The target is a putative toxin-antitoxin system toxin component of the PIN family, from Bacillota.

Target sequence: MRIMIDTNVLISAILFPGSSPTITLQKVIEKHNLVLCSHIIDEVHIVFERKFPEKIKNLERFLSKLSYELVYTPLDIEMNKYPQIRDNGDLPILVSAILADVDIIITGDKDFQSIEIEKPIVLTPREFLNIY

Starting nanobody, numbered sequentially along the chain: EVQLVESGGGLVQTGGSLRLSCTASGSLIRNMFMGWYRQVPGTQYELVAGILPYGSTDYEDSVKGRFTISRDNAKNTLYLQMNSLKPEDTGMYYCAGLRRGEGDLSWGQGTQVTVSS

A model of the two together, with the target as the first chain:
């Protein structure tokens, strides 16, 4: 399976070794194929620069060792071509996942969980770990 | 709540075939992740084969090329075709499903598969 993990799950996996997000990430890279979009990478950097500036070197080390497929988020998104989501800030991730033809998005975000699409399927970290 | 009922287990010789069926009620399997799990004695359940709502399938490495998961949405029924069976395929086989947002799998009662040498 090609699996995208959202920004908050990725940040939590980096900050809290041994947590549920870390276990989820480990399962994806060991048994599946991790896909990240450029929007997610940018958001992770913004959060670390703003809230955890002392951990920037740890972030860069983590990302350099992480096995993932990078896909590029379109700069201009035609909102009417995609399912409506309540928080338009999540649209770049959804669009990247659709265009990259990923199988699964892993997120705890309720806005993602309410979207009515056939592919990708949206799972929480808990749901993913219950399946796999 | 979805209810799942498995059938088709039994005793078969090495190299033989079985077809497992799982009939669902209370929800449409076309809208769910559906999977076959097996329990090896003394251990946890493992996903043998899964099928996503849009039809993508995934298999455990040891069954690839031998087992085929499929579904009939009109009959609301999940299938596992098991070919070239080996003694290590022996175990209790469970149908399970997850509708997005439910958090937990819904499980059937299981059907025994026994492969003799």

All structures and effects on binding described here come from computation, and none has been measured.

## Design 1: R100Q

R100Q, in the binder's CDR3, is predicted to improve binding over the starting design. Arginine hydrogen-bonds to the backbone of target Q113 and I115 and rests against V122. Glutamine keeps the Q113 bond and the packing, but exchanges the I115 bond for one to the V122 backbone. Its amide can both donate and accept hydrogen bonds, which may suit this exposed main chain. This design becomes the incumbent, the best so far and the basis for the next mutation.

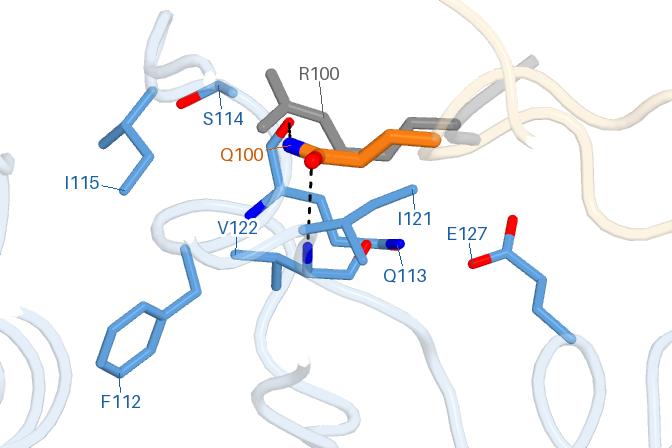
R100Q near target Q113, I115 and V122, with the old side chain gray, the new one orange and target residues blue. Throughout, dashed lines are the polar contacts of just the one model drawn; the text follows the consensus of the predictions, so the two can differ.

## Design 2: S56K

Predicted binding improves with S56K in CDR2. Serine touches target M1 and hydrogen-bonds to target D103, whereas lysine lies against both and forms a salt bridge with D103. Its longer reach and complementary charge probably account for the gain, and K56 joins the incumbent.

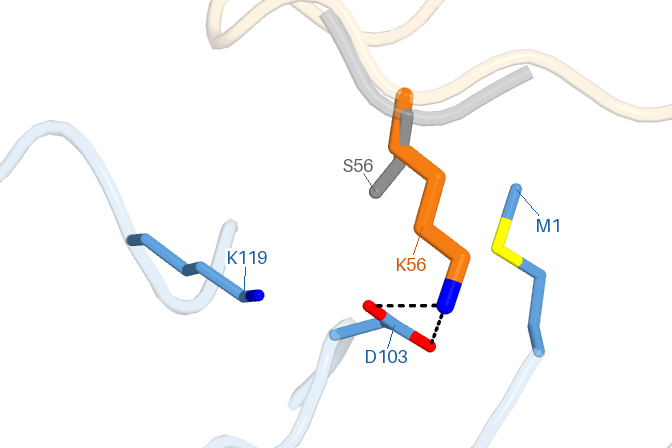
S56K beside target M1, D103 and K119.

## Design 3: P53I

The CDR2 mutation P53I is predicted to impair binding. Either side chain contacts target I121, but the neighbouring binder Y54 loses its hydrogen bond to the backbone of target D103. Replacing the proline ring may disturb the local loop shape. The incumbent keeps P53.

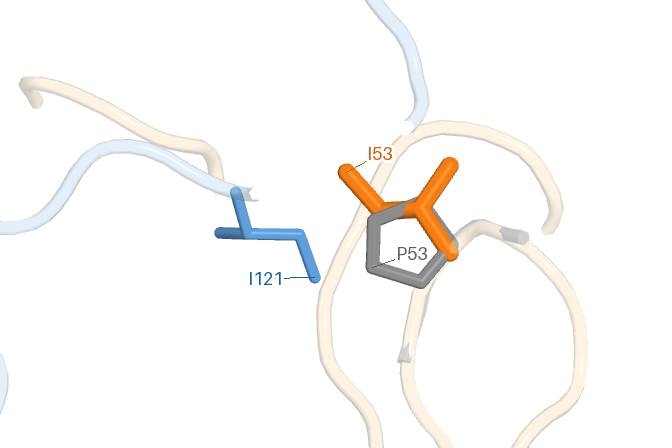
P53I next to target I121.

## Design 4: P53G+Y54T

Together, P53G+Y54T leave predicted binding about the same. Glycine gives up proline's contact with target I121. Threonine loses tyrosine's hydrogen bonds to target D103 and touches only K119 and I121. Binder L52 gains target I104, while binder D58, Q100 and L105 lose interactions. These changes may offset one another, and the incumbent stands.

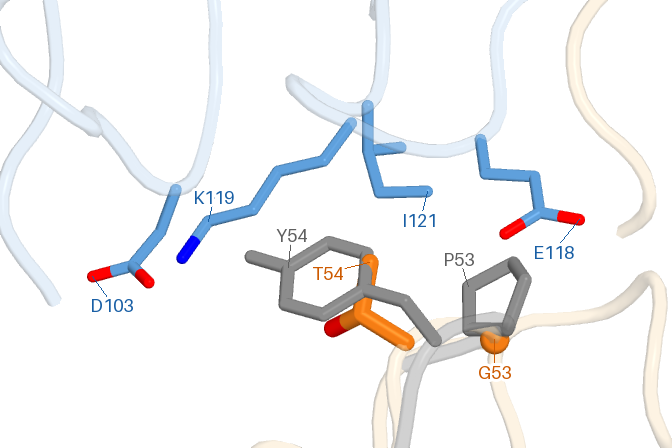
P53G+Y54T with target D103, E118, K119 and I121.

## Design 5: M32Q+Y54S

M32Q+Y54S is predicted to improve binding. Position 32, in CDR1, has no lasting target contact before or after. Serine at 54 retains target K119 but gives up D103 and E118. Elsewhere, binder L52 reaches target I104 and Q100 bonds to the backbone of target I115, although K56 loses its packing against target D103. A smaller residue at 54 may let the binder settle more closely, but neither mutation is tested alone. Both enter the incumbent.

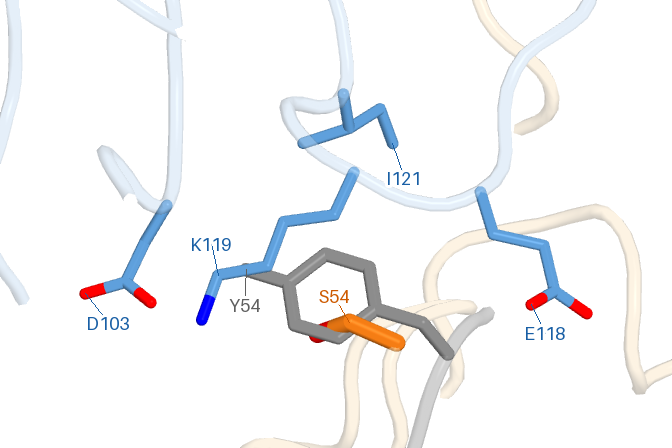
Y54S among target D103, E118, K119 and I121.

## Design 6: T57S

T57S in CDR2 makes no appreciable difference to predicted binding. Threonine and serine each only graze target M1, so the lost methyl group probably contributes little. T57 stays.

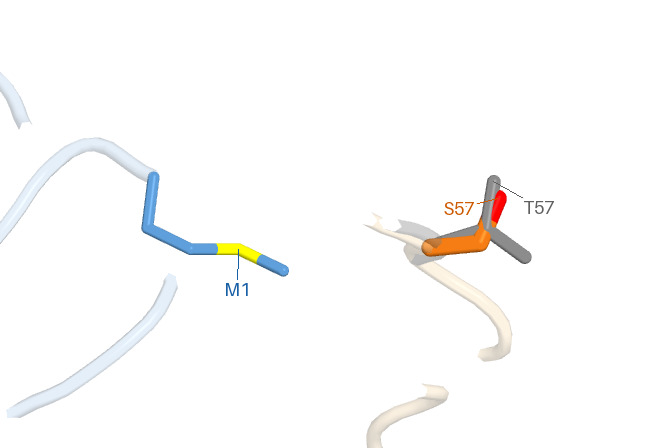
T57S near target M1.

## Design 7: D58T

With D58T, also in CDR2, binding is predicted to be essentially unchanged. Threonine contacts target M1 as aspartate does, suggesting that this contact needs no charge. Binder L52 loses M1, and binder K56 trades its salt bridge with target D103 for packing. The mutation is not carried forward.

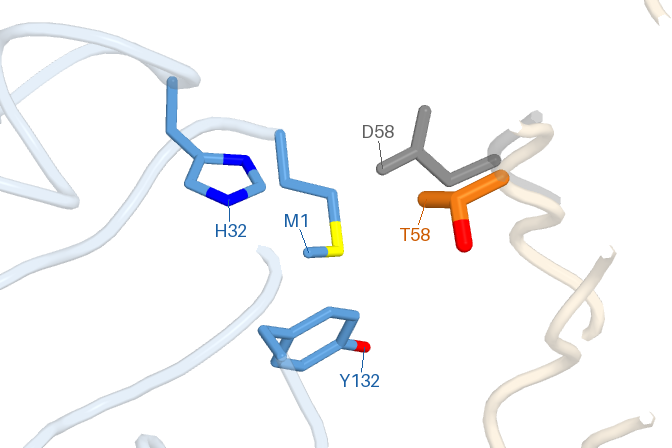
D58T with target M1, H32 and Y132.

## Design 8: G103S

G103S in CDR3 is predicted to impair binding. The glycine backbone hydrogen-bonds to target E127 and N130, both in a helix, while serine keeps only the N130 bond. Binder Q100 also loses its hold on target I115 and V122. The loop may need glycine's small size or flexibility to fit here, and the incumbent retains it.

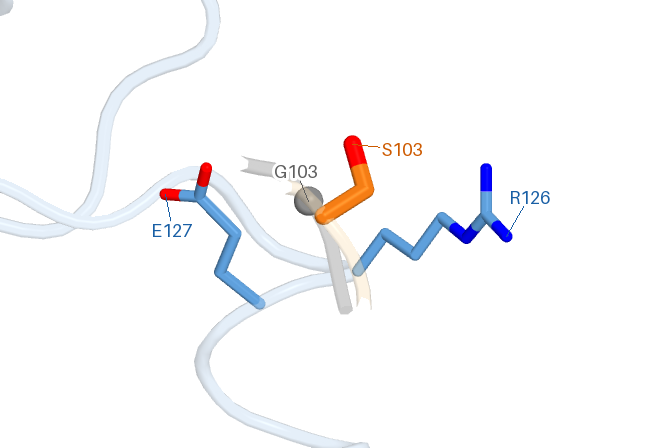
Binder G103S beside target R126 and E127.

## Design 9: L52R

L52R in CDR2 is predicted to impair binding severely. Leucine nestles among target M1, I104 and I121, a hydrophobic patch that is probably a poor home for a long, charged side chain. The mutant cannot be placed reliably on the target, so its contacts are unknown. L52 remains.

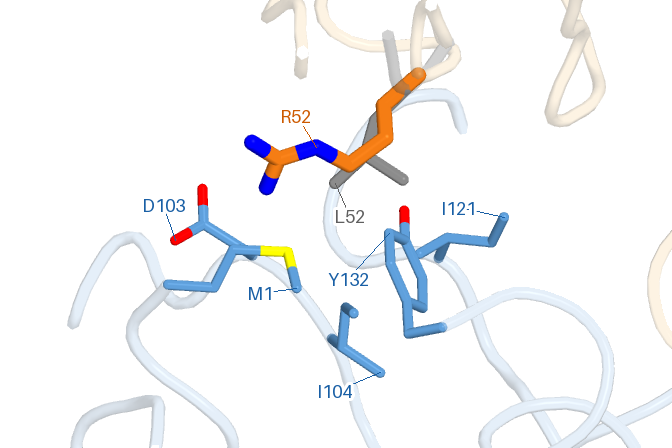
L52R with target M1, I104, I121 and Y132.

## Design 10: N31F+P53I

Predicted binding holds about level with N31F+P53I. Neither residue at CDR1 position 31 engages the target consistently, and I53 meets target E118 where proline meets I121. Binder Q32 picks up I121, while D58 loses target M1 and Q100 loses target V122. P53I fares worse in design 3, but the incumbent has since changed, so the difference cannot be credited to N31F. Neither mutation is kept.

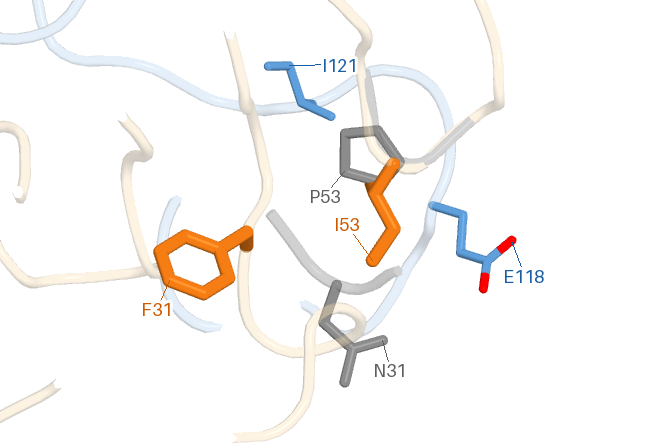
N31F+P53I with target E118 and I121.

## Design 11: S54P+D58N

The pair S54P+D58N is predicted to impair binding. Proline adds target E118 to serine's contact with K119, and asparagine still touches target M1, but binder P53 loses target I121. Consecutive prolines might constrain CDR2 unfavorably, though the effects of the two mutations cannot be separated. The incumbent is unchanged.

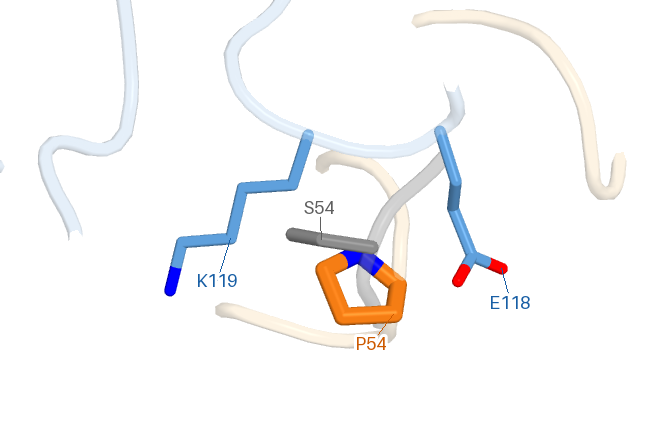
S54P next to target E118 and K119.

## Design 12: L52N

A large predicted impairment follows L52N, and the mutation is dropped. Asparagine is close to leucine in size, but its polar amide is a poor match for target M1, I104 and I121. No dependable bound arrangement emerges, so lost hydrophobic packing is only an inferred cause.

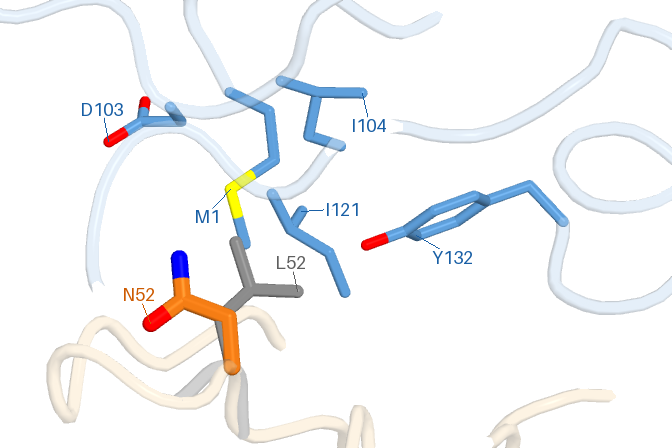
L52N laid onto the earlier design's pose, near target M1, I104 and I121.

## Design 13: P53M

P53M is predicted to impair binding. Methionine preserves proline's contact with target I121 and adds E118, so the contacts do not explain the result. Touching more of the target need not help, and P53 stays.

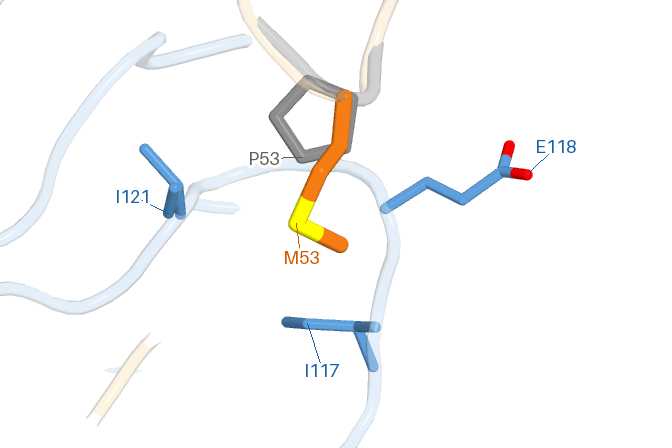
P53M beside target I117, E118 and I121.

## Design 14: D104S+L105F

In CDR3, D104S+L105F is predicted to impair binding greatly. Binder D104 forms a salt bridge with target R126 and a hydrogen bond with N130, and serine maintains neither. Phenylalanine keeps leucine's contact with target I131 and adds N130, while binder R30 gains a salt bridge with target E118. Losing the aspartate is a plausible cause, but the bulkier F105 could also contribute. Both mutations are discarded.

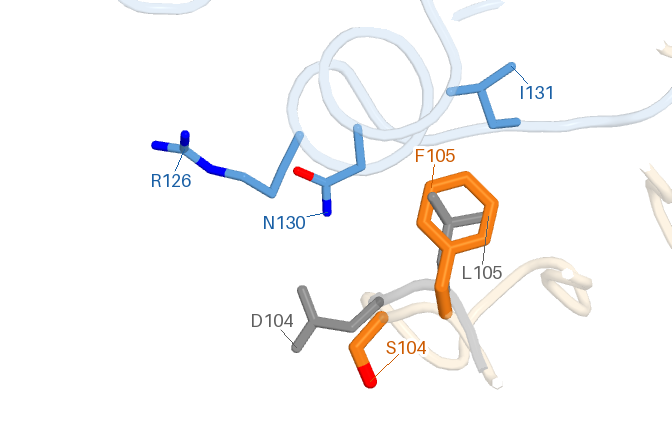
Binder D104S+L105F with target R126, N130 and I131.

## Design 15: L52F

Predicted binding is sharply impaired by L52F. The binder shifts on the target, and phenylalanine contacts target I121 and I131, giving up leucine's M1 and I104. Binder P53, S54 and K56 lose their packing on target I121, K119 and M1, respectively. New contacts from K56 to target I121 and from D58 to target Y132 do not compensate. The ring appears too bulky for the site, and the incumbent keeps leucine.

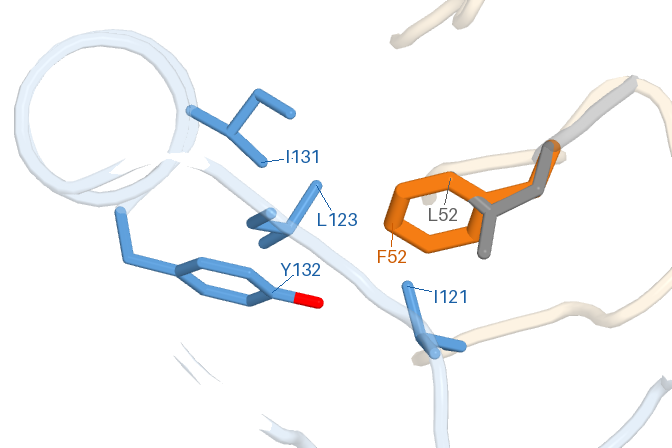
L52F with the old binder laid onto the new pose, near target I121, L123, I131 and Y132.

## Design 16: E102Y

E102Y in CDR3 is predicted to leave binding much as it is. Both residues hydrogen-bond to target E127 through their own backbone, which probably explains why such different side chains are tolerated. The incumbent retains E102.

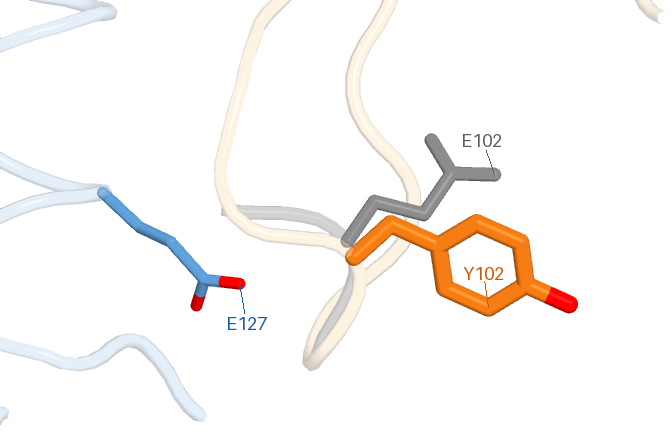
E102Y beside target E127.

## What the predictions favor

The overall best is design 5, which carries M32Q+Y54S+S56K+R100Q. It is predicted to improve binding greatly over the start, and its interface is modelled with confidence.

Final sequence: EVQLVESGGGLVQTGGSLRLSCTASGSLIRNQFMGWYRQVPGTQYELVAGILPSGKTDYEDSVKGRFTISRDNAKNTLYLQMNSLKPEDTGMYYCAGLRQGEGDLSWGQGTQVTVSS

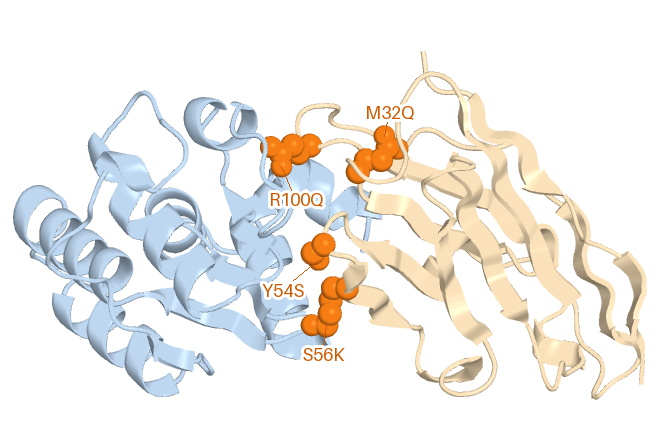
The final complex, with the target pale blue, the binder pale orange and side chains that differ from the start as orange spheres.

In CDR2, the predictions favor a medium-sized aliphatic side chain at 52, where leucine fits against target M1, I104 and I121. Around it they favor proline at 53 and lysine at 56, opposite target D103. A small serine at 54 does well, at least alongside Q32, while 57 and 58 tolerate the small polar replacements tried singly.

In CDR3, they favor glutamine at 100 to bond with the target backbone, glycine at 103, and probably an acidic residue at 104 facing target R126 and N130. Positions 101 to 103 engage the target helix through their backbone, and the side chain at 102 seems to matter little. Binder F33, L47, L98 and L105 supply hydrophobic packing around target I131 and Y132, and binder Y37 bonds to the I131 backbone, though none of these is mutated alone.

The changes to avoid, on these predictions, are charged, polar or aromatic residues at 52 and the combination D104S+L105F, followed by a side chain at 103, larger residues at 53 on their own, and S54P+D58N.